Reshaping a nanobody against a fungal DRBM domain

The starting design is a nanobody whose three binding loops, CDR1 to CDR3, settle against a largely helical patch of a DRBM domain-containing protein from Fomitopsidaceae. Residues are numbered sequentially along each chain, with no antibody numbering scheme. The structures, and every judgment of whether binding rises, falls or holds, are computed rather than measured.

Target sequence: MSTNQDNKPISHWRMELNNIVQKNKALGEVKWDKDYSPHGHQGPWTAVVRINGVEYGTGQGSSKDAAREVAAKMAYEEVVRRLRGE

Starting nanobody: QVQLVESGGGLVQAGGSLRLSCAASGRTSSISVLGWFRQAPGKERESVAAIFTSDGSTHYADSVKGRFTISRDNSKNTVYLQMNSLKPEDTAVYYCAAIVYRPNSPDPLFFYWGQGTQVTVSS

In silico complex, binder last:
């Protein structure tokens, strides 16, 4: 099983974000901007995730998947913040 | 429990406007999101607009941006949907929804639904 340094699945935050947004469908759909790297496939990669066009997270990483996980974590935390009112 | 009552639906010509209202009652202090969904015949229910009670931030489906506006009464847990520049494609039953977030529950998002109000846009 592939995991990150926190002993979590490599797609953990994308899964968590999808789960909370699918259950809170009033927010709409999760969508990703095209992954970007100024040096092509070598990275670093930048990912941006949106919910109904609103930017919820951005991240960078050595791969597309790593960048998306960083962005997804940020987006998940923002959704939870808005749900909790913090 | 949360109870939701919609009003304001009806028949309107294309290009016209309607304002929907939804009054929430019961345990309303626990509501995290108020919003509108719609369901056309033979289609799945889809998100239209939502507002977070915490900071008032809003979300809209791409198909309604610039035409619909969600807003709240500041003290009454009433949410409104102002629908302008209506199109026949907006014809649907519109449902008010409330979401309660309970992070310690195994299923932390609780949905409450109104009975729906019909909006019909004729060409």
């Amino acid at each position: 099983m592939s995991t990150n340094q926190d002993n979590k699945p490599i797609s953990h935050w994308r899964m968590e974000l999808n789960n909370i947004v699918q259950k809170n469908k009033a927010l709409g759909e999760v969508k990703w901007d095209k992954d970007y790297s100024p040096h092509g496939h070598q990275g670093p990669w930048t990912a941006v995730v949106r919910i109904n066009g609103v930017e919820y997270g951005t991240g960078q990483g050595s791969s597309k998947d790593a960048a998306r996980e960083v962005a997804a974590k940020m987006a998940y935390e923002e959704v939870v913040r808005r749900l909790r009112g913090e | 429990q949360v109870q939701l009552v919609e009003s304001g639906g009806g028949l309107v010509q294309a290009g016209g406007s309607l304002r929907l209202s939804c009054a929430a009652s019961g345990r309303t202090s626990s509501i995290s999101v108020l919003g509108w969904f719609r369901q056309a015949p033979g289609k799945e229910r889809e998100s239209v607009a939502a507002i977070f009670t915490s900071d008032g931030s809003t979300h809209y489906a791409d198909s309604v941006k610039g035409r619909f506006t969600i807003s709240r009464d500041n003290s009454k847990n009433t949410v409104y949907l102002q629908m302008n520049s209506l199109k026949p494609e907006d014809t649907a039953v519109y449902y008010c929804a409330a979401i309660v977030y309970r992070p310690n529950s195994p299923d932390p998002l609780f949905f409450y639904w109104g009975q729906g109000t019909q909006v019909t846009v004729s060409s």

The binder's Ser32, Phe52, Tyr101 and Leu109 gather around the target's Leu83, near the end of a helix. Ser54, Asp55 and Ser57 in CDR2 make polar contacts around the target's Arg81 and Arg82, while Ile99 and Phe111 in CDR3 rest against its Ala26 and Asn24. Each variant is built from the incumbent, the best design so far, and compared with it.

With S32A and L109Q in place, the binder is predicted to hold the target far more loosely. In the incumbent, Ser32 hydrogen-bonds to the backbone of the target's Leu83, and Leu109 lies against its Ile20, Asn24 and Leu83. The variant cannot be placed reliably. Losing a hydroxyl or bringing a polar amide to a greasy patch could each be responsible.

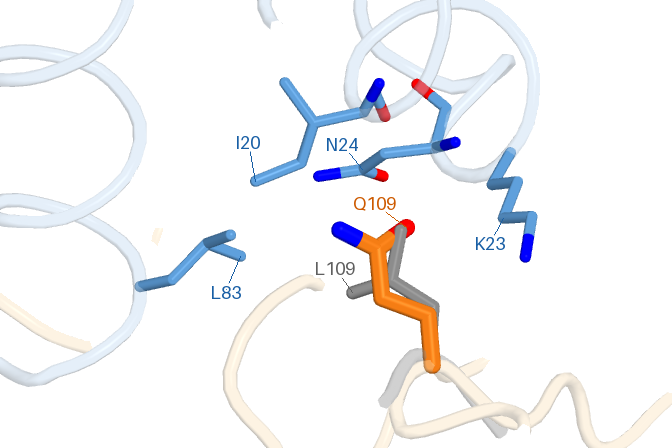
L109Q overlaid on the incumbent's pose near target Ile20, Asn24 and Leu83, with the old side chain gray, the new one orange and target residues blue. Here and below, any dashes link polar atoms that lie close in one sampled model; a bond that most other predictions lack is treated as absent in the text.

The computed verdict on D55E, D107N and F111Q is that binding is much worsened. Asp55 normally forms a salt bridge with the target's Arg81, Phe111 covers its Asn24, and Asp107 has no regular partner. Glutamate keeps the charge on a longer arm, and glutamine gives up an aromatic face, but without a dependable binding position the causes cannot be separated.

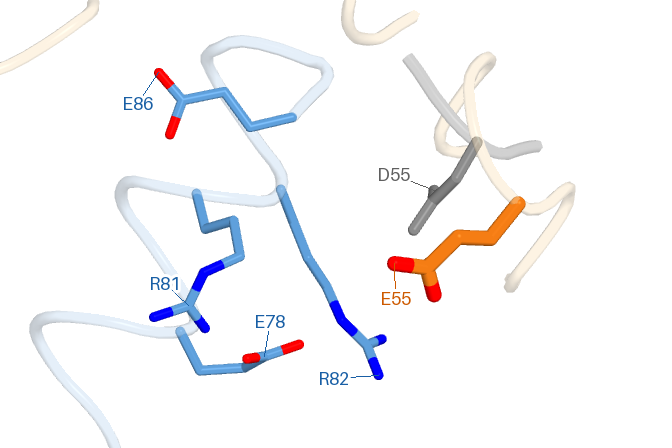
D55E beside target Glu78, Arg81, Arg82 and Glu86.

For L109G alone, the call is that predicted binding is sharply down. Glycine removes the side chain that meets the target's Ile20, Asn24 and Leu83, and the model no longer settles on a placement. In this background, CDR3 seems to depend on the leucine for hydrophobic contact or for its shape.

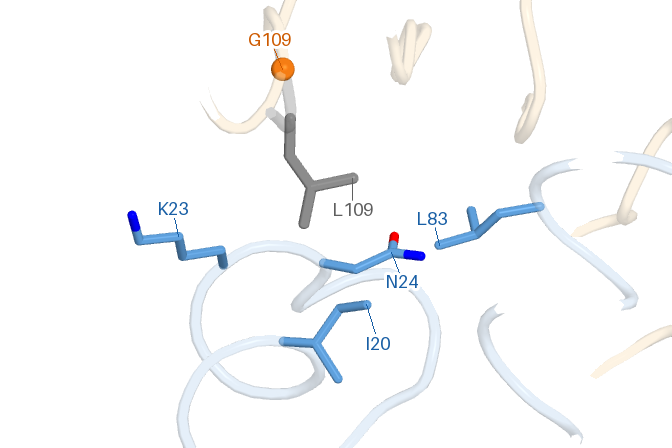
L109G overlaid on the incumbent's pose near target Ile20, Asn24 and Leu83.

Y101W with F111I is roughly neutral for predicted binding, so the incumbent stays. Trp101 keeps the tyrosine's contacts with the target's Leu83 and Arg84 and also reaches Ile20, whereas Ile111 loses steady contact with Asn24. A gain may offset a loss, or both mutations may matter little.

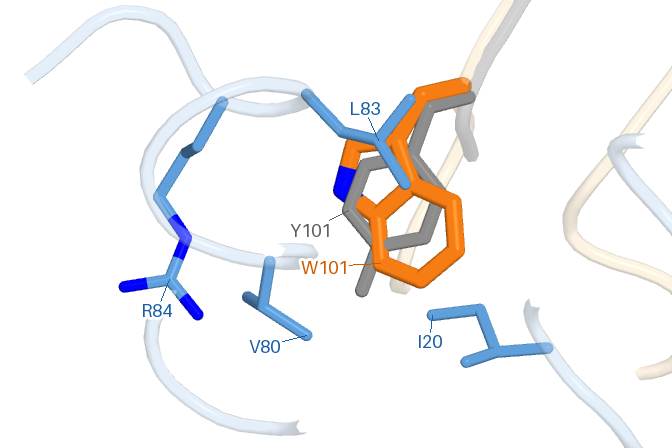
Y101W among target Ile20, Val80, Leu83 and Arg84.

Combining A50V, I99L and Y101L yields a binder expected to grip far less firmly than the incumbent. Beforehand, Ala50 grazes the target's Ala26, Ile99 rests on it, and Tyr101 lies along Leu83 and Arg84. The new residues are all hydrophobic, yet no trustworthy complex emerges, which suggests that shape matters as well as greasiness.

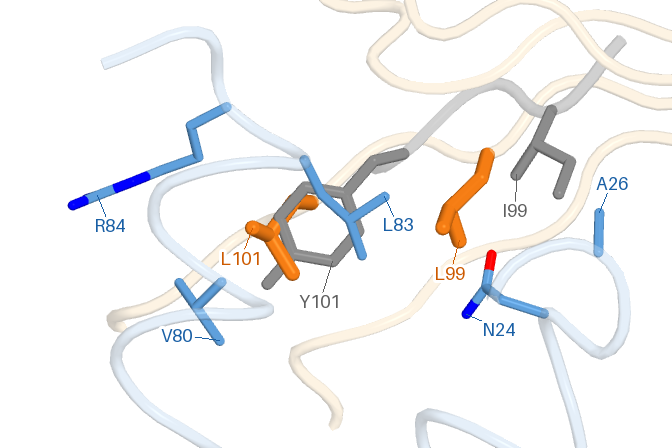
Y101L and I99L near target Asn24, Ala26, Leu83 and Arg84.

Once F52L is introduced, the binder is predicted to bind far more loosely. Phe52 in CDR2 sits against the target's Leu27, Arg82 and Leu83, and with leucine there the binding position becomes uncertain. A smaller, branched side chain probably cannot span these residues as a flat ring does.

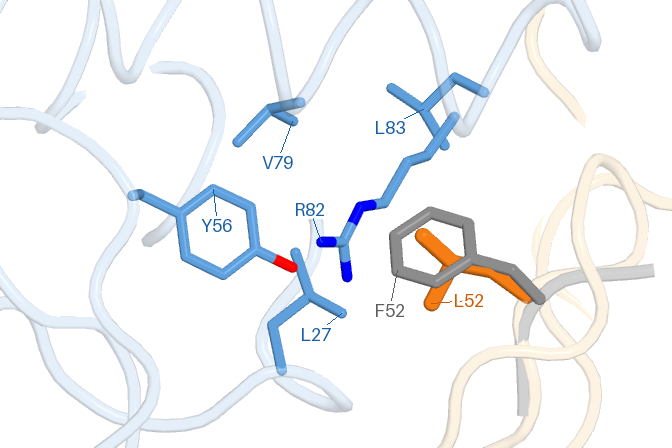
F52L overlaid on the incumbent's pose near target Leu27, Arg82 and Leu83.

The modelled verdict for S32G is much worsened binding, with no secure placement. Glycine has no hydroxyl to offer the backbone of the target's Leu83, and it makes CDR1 more flexible. Since the mutation stands alone, it suggests that this small serine is an important anchor.

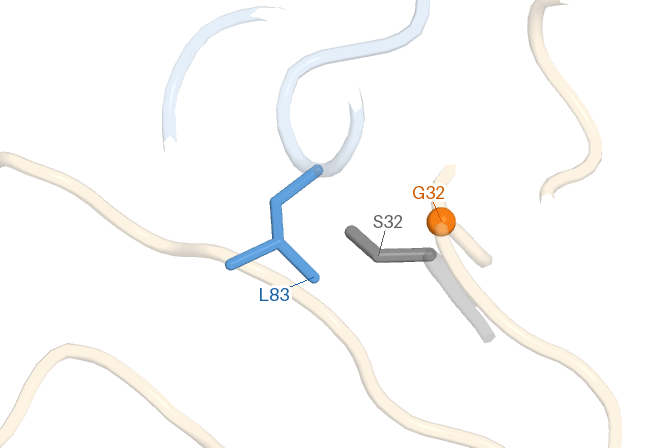
S32G next to target Leu83.

The call for F52W, D55W and H59Y together is a steep drop in predicted binding. All three enlarge CDR2 side chains. In the incumbent, Phe52 meets the target's Leu27, Arg82 and Leu83, Asp55 pairs with Arg81, and His59 touches Ile51 and hydrogen-bonds to Tyr56. Crowding or the lost charge might explain the result, but the model is too uncertain to implicate any one mutation.

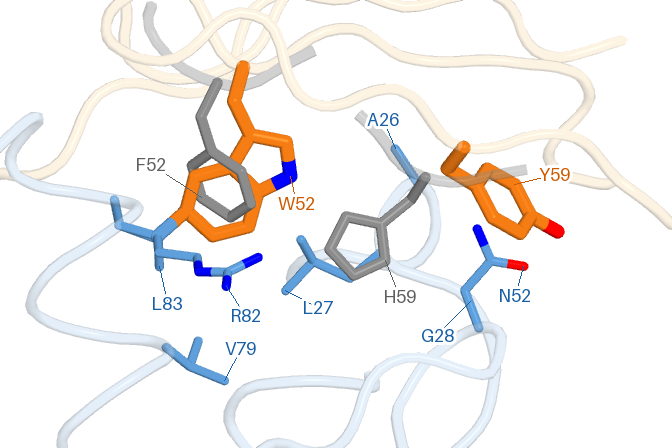
H59Y and F52W near target Leu27, Asn52, Arg82 and Leu83.

The set S32W, F52E and H59Y is strongly unfavorable for predicted binding, and its position on the target is unresolved. It swaps the serine beside the target's Leu83 for a bulky indole, puts a charge where a ring meets Leu27 and Leu83, and replaces the histidine that bonds to Tyr56. Any of these could disturb the fit.

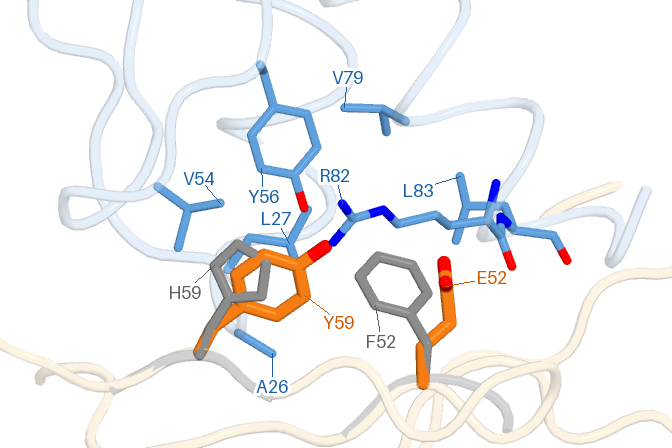
H59Y and F52E overlaid on the incumbent's pose near target Leu27, Tyr56, Arg82 and Leu83.

V33F, S54A and D55E yield a binder modelled to grip far less firmly. Val33 only skims the target's Ala26 and Leu83, but a light contact need not mean there is room for a ring. Alanine also lacks the hydroxyl that Ser54 can offer the backbone of the target's Arg82, and glutamate lengthens the partner of Arg81. No reliable geometry shows which matters.

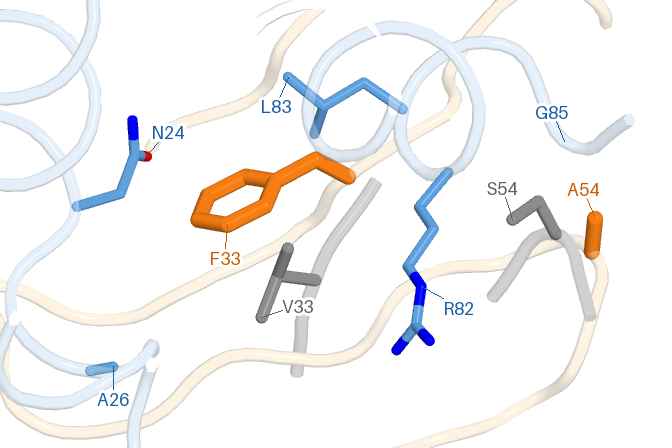
V33F and S54A near target Ala26, Arg82, Leu83 and Gly85.

With V33W and H59M, the binder is expected to bind much more loosely, and it finds no convincing position. Tryptophan may overfill the space by the target's Ala26 and Leu83, while methionine is a poor substitute for histidine in a hydrogen bond to Tyr56.

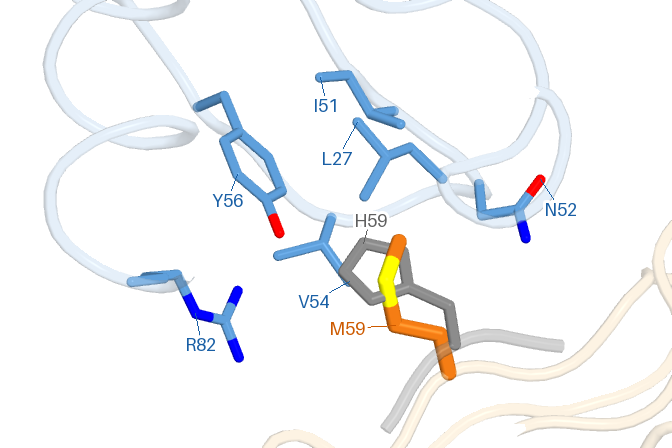
H59M near target Leu27, Ile51, Asn52 and Tyr56.

For F52M, S54K and D107S, the computed verdict is worsened binding. Methionine replaces the ring against the target's Leu27, Arg82 and Leu83, lysine brings positive charge toward its arginines, and the loss of Asp107 removes no steady contact. The first two are plausible liabilities, although the placement is too doubtful to confirm either.

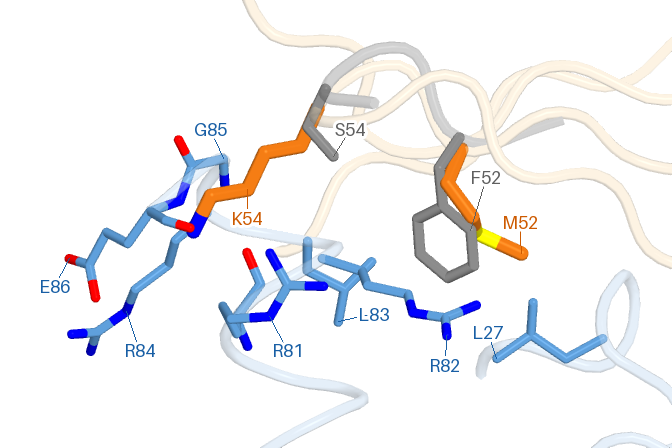
F52M and S54K overlaid on the incumbent's pose near target Leu27, Arg81, Arg82 and Leu83.

The call for N104G is that predicted binding is about flat, and the mutation is not kept. Neither residue at this CDR3 position makes steady contact with the target. Elsewhere, the binder's Val33 and His59 pick up contacts with the target's Leu27 and Asp55 loses its salt bridge to Arg81, with little net effect.

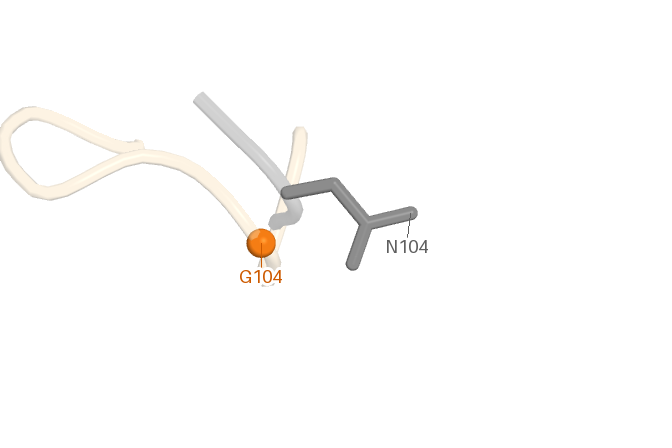
N104G, with no target residue close enough to be drawn.

F52W on its own is favorable for predicted binding, and this variant becomes the incumbent. Trp52 meets the same target residues as phenylalanine, Leu27, Arg82 and Leu83, and its broader ring probably covers them more fully. The gain comes even though the binder's Phe37 leaves the target's Lys25, Ser54 loses its hydrogen bond and Asp55 loses its salt bridge. The earlier drop with F52W therefore seems to have depended on the accompanying D55W, H59Y or both.

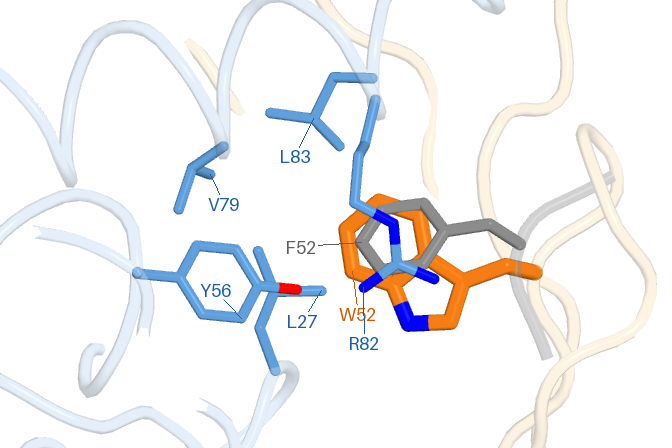
F52W among target Leu27, Tyr56, Val79, Arg82 and Leu83.

Adding S54N and L109G yields a binder predicted to grip less firmly than the Trp52 incumbent. Ser54 rests against the target's Gly85, whereas Asn54 only brushes Arg82, Gly85 and Glu86. Leu109, which here meets the target's Ile20, Leu27 and Leu83, gives way to a glycine that just grazes Leu83. Both sites appear to surrender contact with nothing in return.

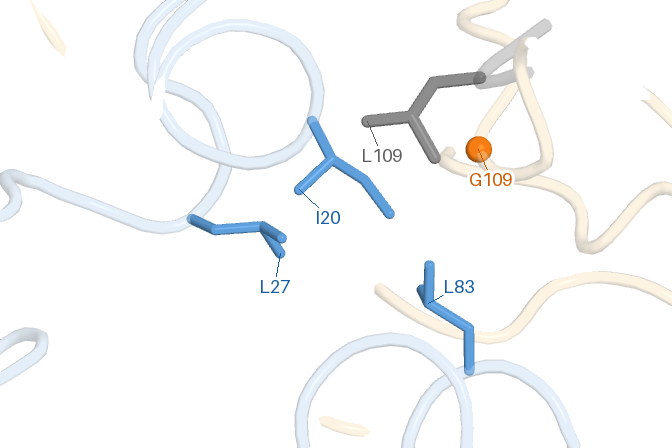
L109G near target Ile20, Leu27 and Leu83.

Once S57D, L109F and F111M are introduced, the binder is predicted to bind more tightly, and all three are carried forward. Asp57 turns a hydrogen bond with the target's Arg82 into a salt bridge. Phe109 keeps contact with Ile20 and Leu83, trading Leu27 for Val80 and Arg84, and flexible Met111 adds Lys25 to the contacts with Asn24 and Ala26. The binder's Phe37 and Ile99 also gain contact along that stretch, while Tyr101 lets go of the target's Val80 and Leu83. Better charge pairing and closer packing are both plausible, so the credit belongs to the set.

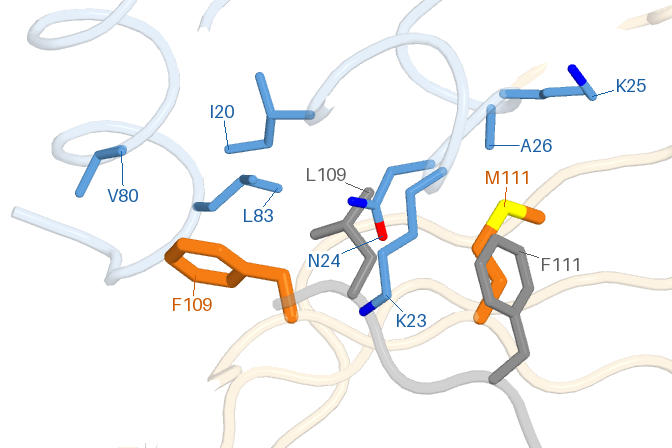
L109F and F111M near target Ile20, Asn24, Lys25, Ala26, Val80 and Leu83.

The computed verdict on S54N with F109G is improved binding, making this the new incumbent. Ser54 has no steady contact by this stage, but Asn54 lies against the target's Gly85 and hydrogen-bonds to its backbone. Gly109 gives up the ring's packing and only skims Asn24 and Leu83, yet its neighbors step in. The binder's Pro108 meets the target's Ile20, the backbone of Phe110 hydrogen-bonds to Asn24, and Tyr101 regains Leu83, although Ile99 loses it. Glycine may let CDR3 settle differently. The same Asn54 and Gly109 fared worse without Asp57 and Met111, so their value apparently depends on one or both of those residues.

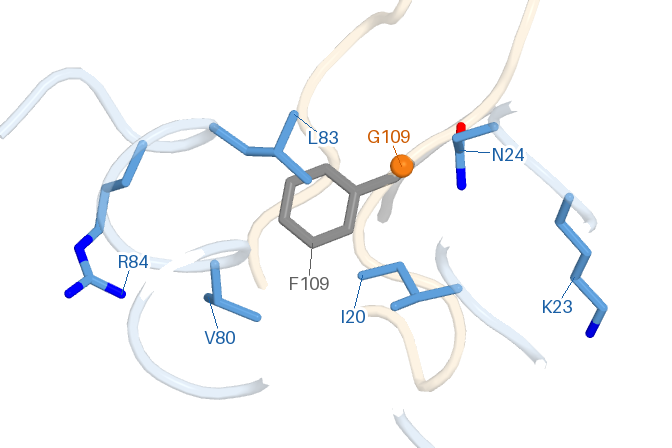
F109G near target Ile20, Asn24, Val80, Leu83 and Arg84.

For W52R, the call is that predicted binding is far down, and tryptophan stays. The binder shifts to a different pose, in which Arg52 merely brushes the target's Asn52 and the position's contacts with Leu27, Arg82 and Leu83 are gone. A positive charge is probably ill suited to a site formed by two leucines and another arginine.

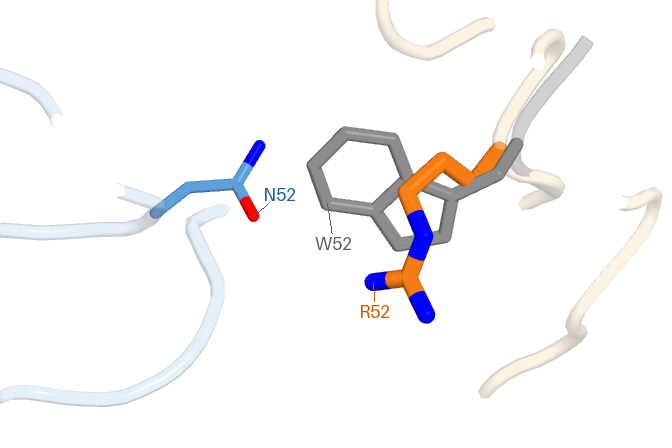
W52R near target Asn52, with the incumbent superimposed on the variant's pose.

The best design overall carries F52W, S54N, S57D, L109G and F111M. It is predicted to bind far better than the starting nanobody, and its interface is modelled with confidence.

Final nanobody: QVQLVESGGGLVQAGGSLRLSCAASGRTSSISVLGWFRQAPGKERESVAAIWTNDGDTHYADSVKGRFTISRDNSKNTVYLQMNSLKPEDTAVYYCAAIVYRPNSPDPGFMYWGQGTQVTVSS

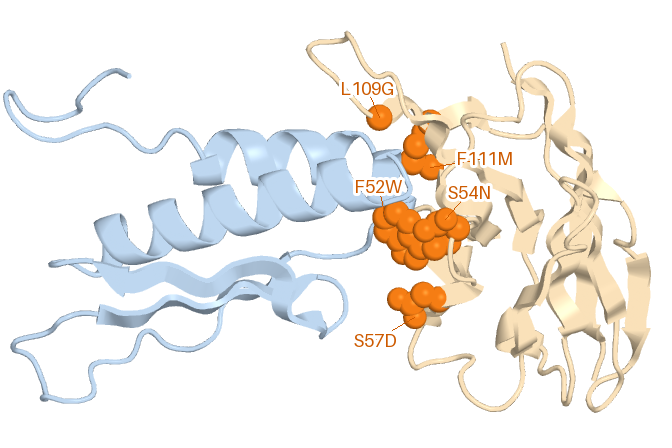
The whole final complex, with the target pale blue, the binder pale orange and side chains that differ from the start shown as orange spheres.

The predictions favor a binder anchored around the target's Leu27, Arg82 and Leu83. Binder position 52 does best with a large aromatic side chain, tryptophan ahead of phenylalanine, and position 32 with a serine that hydrogen-bonds to the Leu83 backbone. Tyr101 adds an aromatic face against the target's Leu83 and Arg84. Polar residues line the rim of the best design: Asp55 and Asp57 pair with the target's Arg82, Asp107 with Lys23, Asn54 with the Gly85 backbone and His59 with Asn52. Nonpolar Phe37, Ile99 and Met111 cover the target's stretch from Asn24 to Leu27, and Pro108 meets Ile20.

The predictions argue against leucine or arginine at binder position 52 and against removing the serine side chain at 32. Bulky residues at 33 and replacements for Asp55 or His59 also merit caution, though they appear only in combinations. Position 109 depends on context: the models favor keeping a hydrophobic side chain there until Asp57 and Met111 are present, after which glycine, together with Asn54, gives the strongest predicted binding.